Mutations in a nanobody modelled against a DUF2695 domain-containing protein

The nanobody covered a patch of helices and adjoining loops on its target, a DUF2695 domain-containing protein from Bradyrhizobium sp. CCBAU 051011. Exposed aromatic and aliphatic side chains lay there among charged ones. All structures and outcomes were computed, and none was confirmed by experiment.

Target sequence: MRREPMKFEILTPKSARWKSFVVLLGNTLTDGLPEGTWRCGNDGSGGSRHRYAEAVMAELGGIDIDGTLAFFREHGGYCDCEILFNVDRPDLNGPLDSAGVTSAAA

Starting nanobody: QVQLAESGGGLVQPGGSLRLSCSASGGTSSIYRMGWYRQAPGKQRELVASIDMFESGSTNYADSVKGRFTISRDNVEKRVYLEMNNLKPEDTAVYYCNARGFGDDYWGQGTQVTVSS

The predicted pose of the binder on its target:
Amino acid sequence: MRREPMKFEILTPKSARWKSFVVLLGNTLTDGLPEGTWRCGNDGSGGSRHRYAEAVMAELGGIDIDGTLAFFREHGGYCDCEILFNVDRPDLNGPLDSAGVTSAAA
Amino acid sequence: QVQLAESGGGLVQPGGSLRLSCSASGGTSSIYRMGWYRQAPGKQRELVASIDMFESGSTNYADSVKGRFTISRDNVEKRVYLEMNNLKPEDTAVYYCNARGFGDDYWGQGTQVTVSS
């Protein structure tokens, strides 16, 4: 019996699941390491520079991984760490309002 | 709950200098980026400078402040500084400390910087 394909989403800072993604990615990059250090796919091993982010997205499910990685590269996320430093920013889609808040739930 | 405490604003003459300070307290172990944003009257809040609080210490600066402002950090105290030199009237704004943890943003209350003769 065939199922219809699930609809897949491009994951961005505006996505409802963005906070979950960032929490899981941050924990994956830091687990078992000294405070203030993190691992990254950009480590010279020859594998994907996003391999930790890819694993997290696969675990979440329902994500267009290739489309999401294209979005990350467009916004300076060329590896796992850069997703957090360059893509996970409060001002990614323009200046913030006067309270400094953007709605993550929208 | 992370709390941010800002200090160092004030009134200075054009060409003058100020040093802003911000400290983070509470559950700070996931804070990987700290920095400064500013908002002038009638304008939107914009990035001034940010610094990686993890291992690299990489920095970002707005083009308008490059060469004049320097961000630095003290990882033991979870504190960041913004050294502002050669200040111009266009730098007049409320300056806000920002901290980013995994999935969370924290903001200070803001400190006024006024550059006027």

Residues were numbered sequentially along each chain, not by an antibody scheme. Initially, the nanobody's CDR1 loop lay against target L84, F85 and D88, CDR2 reached toward target G36 and W38, and CDR3 spanned target K19 to P90. Each variant was made from, and compared with, the best design so far, called the baseline. All mutations were in the nanobody.

The variant D52G+D105N changed a CDR2 aspartate that rested on target F85 and a CDR3 aspartate that rested on target P90. It was predicted to be deleterious. No reliable binding mode emerged, so the loss could not be traced to either mutation.

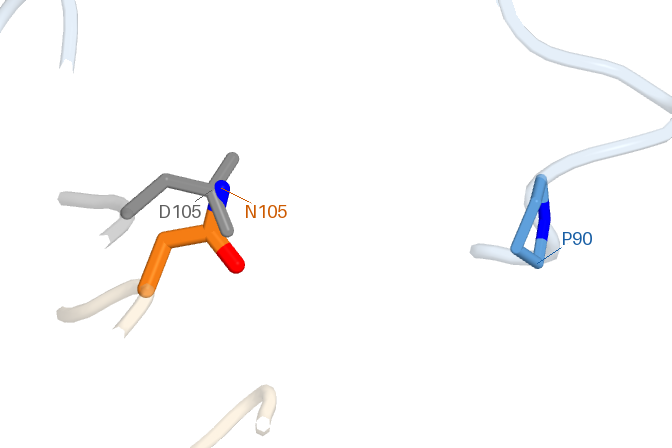
D105N near target P90, with the old side chain in gray, the new one in orange and the target in blue. Each close-up shows one of several predicted models, with close polar atoms joined by dashes; the text goes by what most predictions agree on, which may be fewer bonds.

E55R+D105E lengthened the acid beside target P90 and reversed the charge of CDR2 residue E55, which touched target T37 and shared a backbone hydrogen bond with target G36. The pair was expected to reduce affinity sharply. The complex could not be modelled with confidence, and the two effects were inseparable.

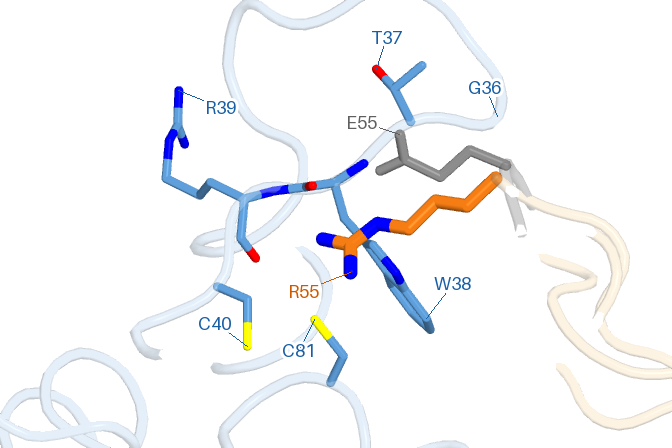
E55R laid onto the earlier design's pose, near target G36, T37, W38 and R39.

D105L placed a hydrophobic side chain where the aspartate had met target P90. The predicted effect was deleterious. Leucine kept that contact, but the nanobody shifted. Its R100 gained a salt bridge to target D91, while its R33 lost hydrogen bonds to the backbone of target L84 and F85, a trade that may have been unfavorable.

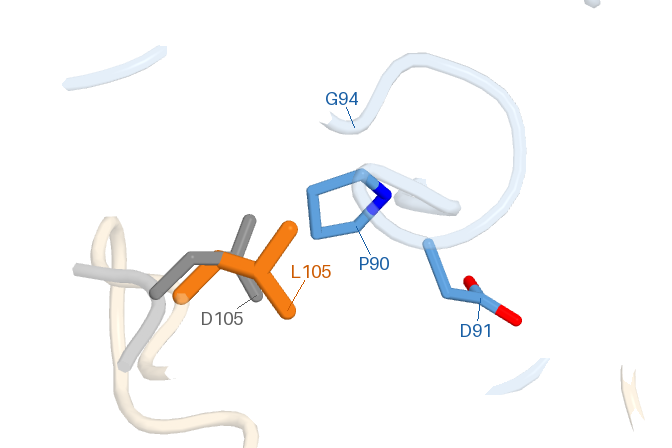
D105L with target P90, D91 and G94.

F102L shrank the CDR3 phenylalanine that lay against target G26, T30 and L84. A large drop in affinity was predicted. The model found no dependable placement for the variant. Leucine is also hydrophobic, so the site probably needed the size or flat face of the ring.

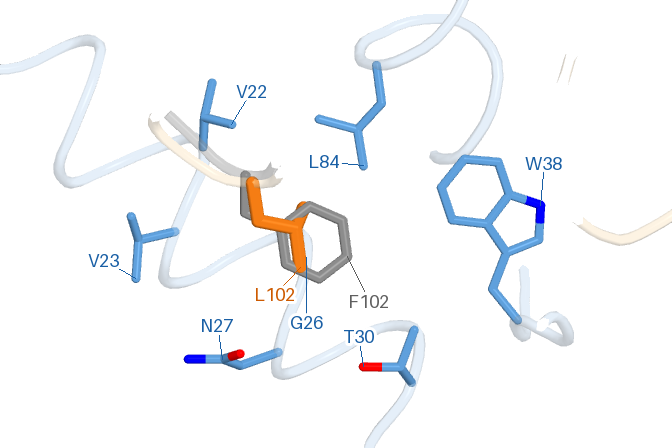
F102L laid onto the earlier design's pose, near target G26, T30, W38 and L84.

Y32E replaced a CDR1 tyrosine that contacted target W38 and L84 and hydrogen-bonded to D88 and to the backbone of L84 and D88. The mutation was predicted to be strongly deleterious. The binding mode became uncertain, plausibly because glutamate removed the ring and brought a negative charge close to target D88.

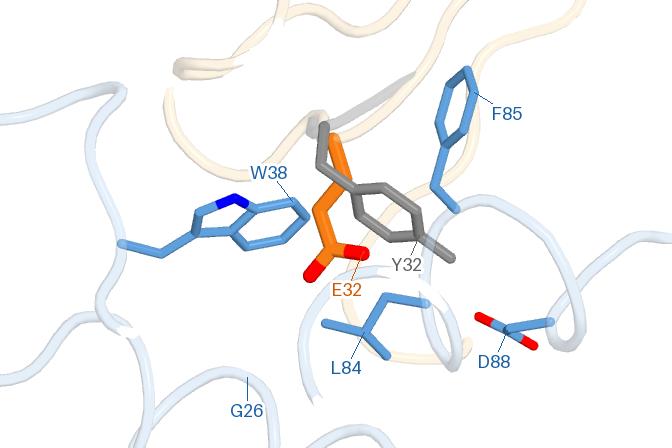
Y32E laid onto the earlier design's pose, near target W38, L84, F85 and D88.

D52N converted the aspartate against target F85 into its neutral amide. This was expected to enhance affinity, and the variant became the baseline. Asparagine stayed on F85, while nanobody S29 and Y37 gained contacts with target E35 and L96, respectively. A neutral group of the same size was probably easier to bury against an aromatic ring than a carboxylate.

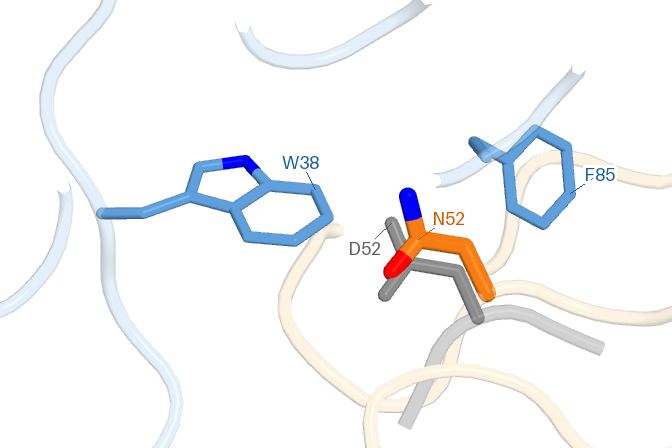
D52N with target W38 and F85.

G103N added a side chain to a CDR3 glycine that only grazed target K19, V22 and V23. It was predicted to be deleterious. The asparagine hydrogen-bonded to target N27 and T30, but the nanobody moved, and its Y32 lost contact with target W38 and a bond to the L84 backbone. The new bonds apparently did not offset the cost of accommodating a side chain there.

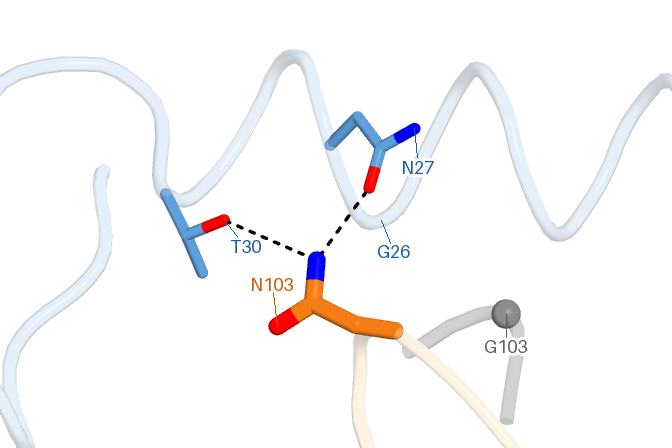
G103N near target G26, N27 and T30, with the old binder laid onto the new pose.

E55R was then made alone, on a baseline in which the glutamate lay against target W38 and hydrogen-bonded to it. Predicted affinity fell steeply. Arginine made only glancing contact with target E82 and F85, and nanobody F54 left target G36. Losing the W38 interaction was a likely cause, and E55R may also have contributed to the earlier result with D105E.

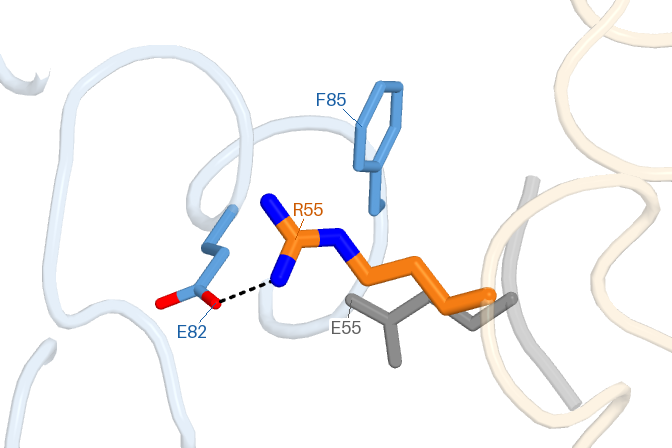
E55R near target E82 and F85, with the old binder laid onto the new pose.

N52V+S58V put valines in place of two polar CDR2 residues, both in contact with target F85. The combination was predicted to be highly deleterious. In a shifted pose, V52 scarcely reached F85 and V58 had no consistent partner. Branched hydrophobic side chains seemed a poor fit here, although neither mutation was isolated.

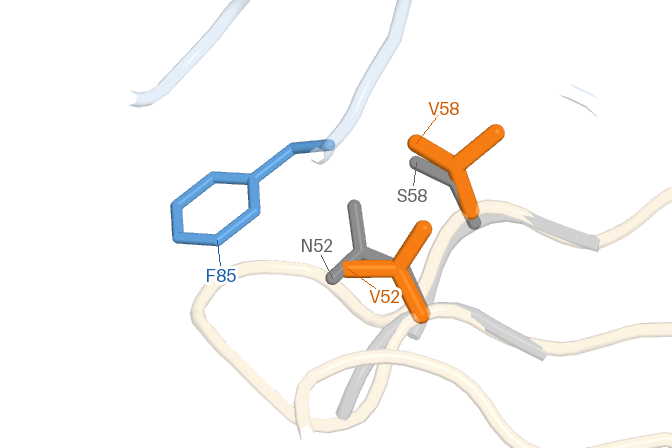
N52V+S58V near target F85, with the old binder laid onto the new pose.

S50W greatly enlarged a CDR2 serine that just brushed target F85. The change was predicted to be neutral and was not kept. Tryptophan packed against target F85 and R89, and nanobody E55 regained its backbone bond to target G36. There appeared to be room for the ring, but the contacts did not explain why it brought no benefit.

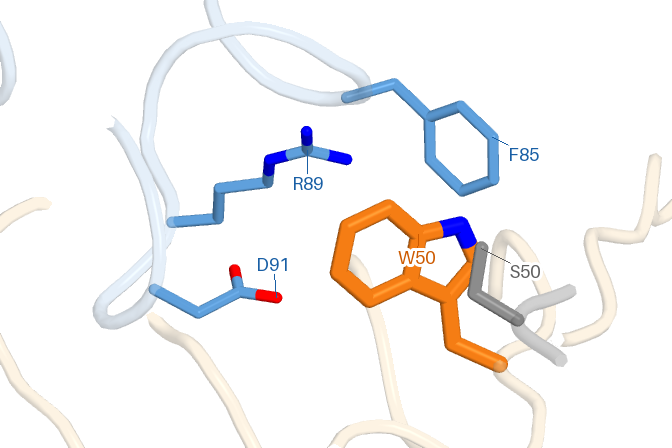
S50W with target F85, R89 and D91.

F54K exchanged the CDR2 phenylalanine on target G36 and W38 for a flexible, positively charged residue. It was predicted to be beneficial and joined D52N in the baseline. The nanobody settled differently, with K54 on target F85. Its Y32 left target W38 and gained F85, and its R33 and L47 reached target P90. The gain may have come from this repositioning more than from the lysine's own contact.

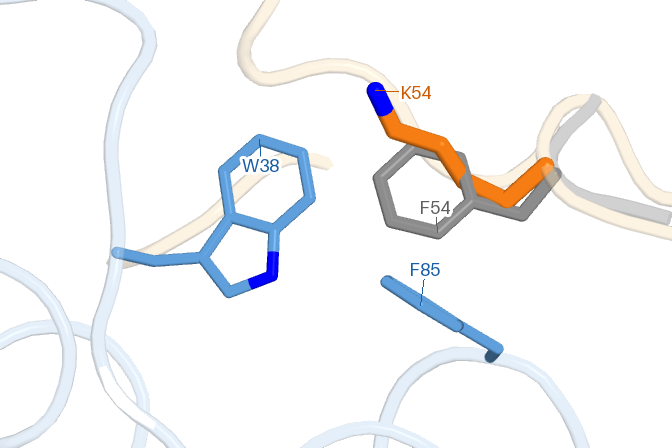
F54K near target W38 and F85, with the old binder laid onto the new pose.

Y32K replaced the tyrosine, which now lay on target L84, F85 and D88 and hydrogen-bonded to D88. The mutation was expected to reduce affinity greatly. Lysine still touched L84 and F85 and bonded to the L84 backbone, but it did not engage D88 despite their opposite charges. Nanobody N52 also lost a bond to the target F85 backbone. A flexible chain presumably could not present a hydrogen-bond donor as the rigid ring had.

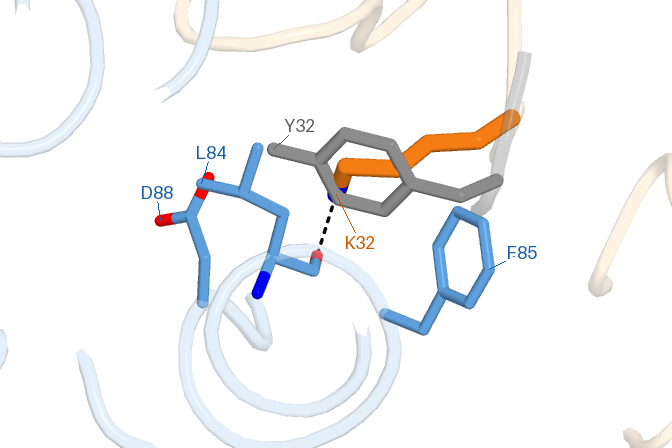
Y32K with target L84, F85 and D88.

Y32F+G103A removed the tyrosine hydroxyl, which bonded to target D88, and added a methyl group to the glycine lying loosely near target V23, G26 and N27. The prediction was strongly deleterious. F32 kept target L84 and F85 but lost D88, A103 made little contact, and the pose shifted. Both a missing hydroxyl and crowding at position 103 fitted the earlier variants, so either could have been responsible.

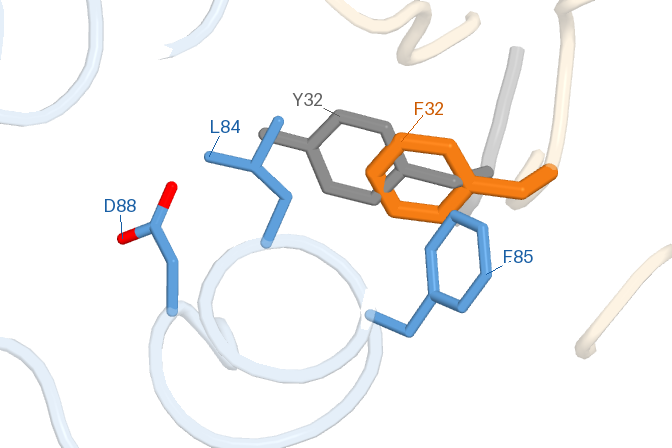
Y32F with target L84, F85 and D88.

R100Y altered a CDR3 arginine that formed a salt bridge with target D88, hydrogen-bonded to the D88 backbone and to N93, and touched P90. A severe loss of affinity was predicted. Tyrosine retained only the P90 contact as the nanobody moved. The arginine's charge and hydrogen-bonding capacity were probably what suited this polar site.

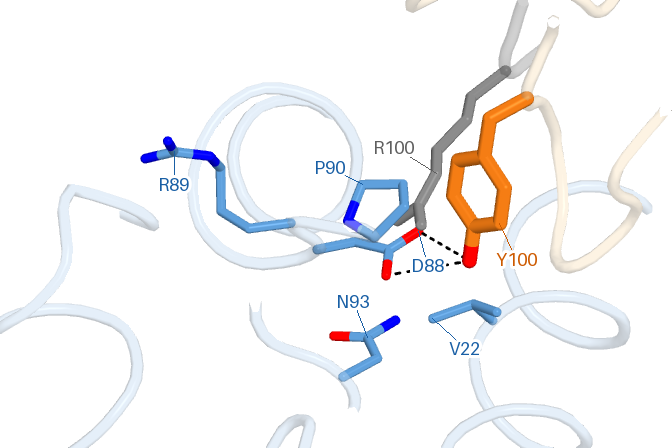
R100Y with target D88, R89, P90 and N93.

Y106S truncated a CDR3 tyrosine that had no persistent contact with the target. It was predicted to be deleterious. Serine made no lasting contact either, yet nanobody R100 lost target P90 and its hydrogen bonds to N93 and the D88 backbone. The tyrosine may have supported the loop shape that positioned R100.

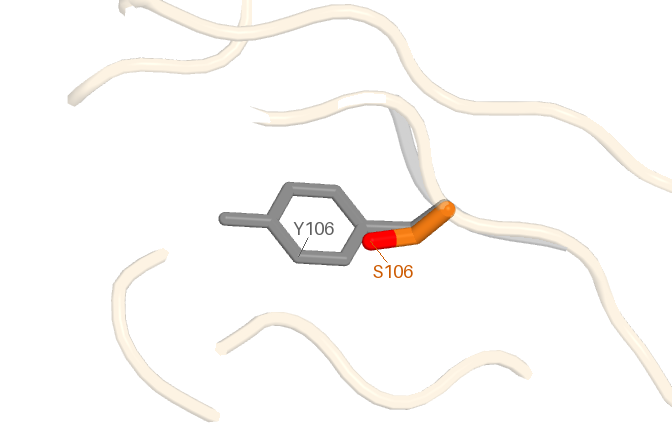
Y106S with the old binder laid onto the new pose and no target residue near enough to be drawn.

S30L+K54G enlarged a CDR1 serine with no stable target partner and removed the lysine side chain from target F85. Together they were expected to enhance affinity, and both entered the baseline. L30 packed against target T30, G36 and W38, whereas G54 hardly touched F85. In the framework, R45 reached target L96 and N60 hydrogen-bonded to target D91. Leucine plausibly covered the patch that F54 had vacated, although the two mutations were not tested separately.

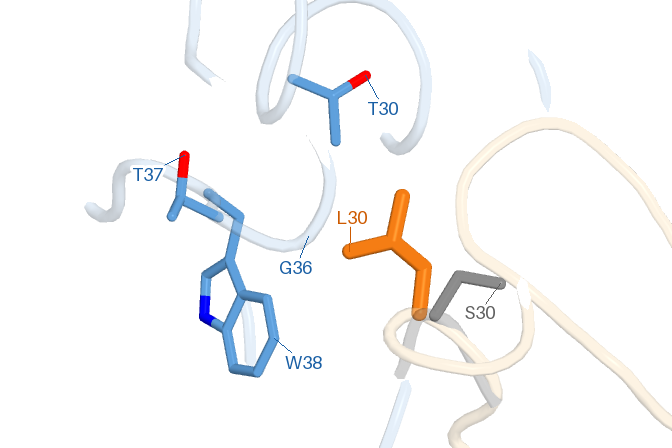
S30L with target T30, G36, T37 and W38.

G54E introduced an acid at the glycine that skirted target F85. This was predicted to be markedly deleterious, and the baseline was retained. Glutamate lay against F85, but nanobody N52 lost its hydrogen bond to target N86, and nanobody R100 lost those to target N93 and the D88 backbone. Because lysine had been accepted here, negative charge seemed a likelier problem than size.

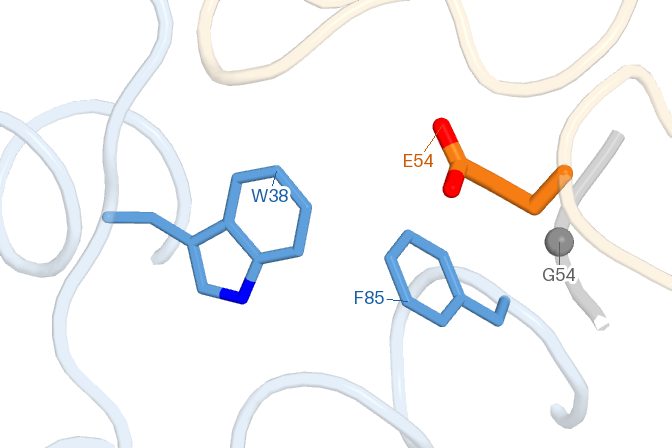
G54E with target W38 and F85.

The best design overall carried S30L+D52N+F54G, with position 54 having passed through lysine. Its interface was modelled with confidence, and it was predicted to bind far better than the starting nanobody.

Final nanobody: QVQLAESGGGLVQPGGSLRLSCSASGGTSLIYRMGWYRQAPGKQRELVASINMGESGSTNYADSVKGRFTISRDNVEKRVYLEMNNLKPEDTAVYYCNARGFGDDYWGQGTQVTVSS

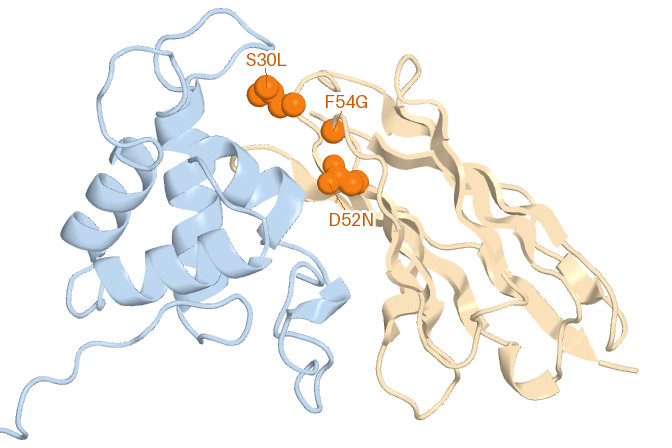
The final complex, with the target in pale blue, the nanobody in pale orange and the side chains that differ from the start as orange spheres.

The predictions favored a binder that covered the hydrophobic surface around target W38, L84 and F85 while supplying hydrogen-bond donors to target D88 and its neighbors. On the nanobody, this meant a large aromatic residue at 102, a tyrosine at 32 offering both ring and hydroxyl, and an arginine at 100 paired with target D88. A small neutral amide at 52 bonded to target F85 and N86, and leucine at 30, tested only with glycine at 54, covered target W38. Nanobody R33, which was never varied, held the backbone of target F85 and D88, and framework residues extended the interface to target P90, D91 and L96.

The predictions also favored keeping nanobody G103, D105 and the non-contacting Y106. They argued against acids at 32, 52 and 54, near target F85 and D88, and against lysine at 32 or arginine at 55. Added contacts alone were a poor guide, since they often brought no predicted gain when hydrogen bonds elsewhere were lost.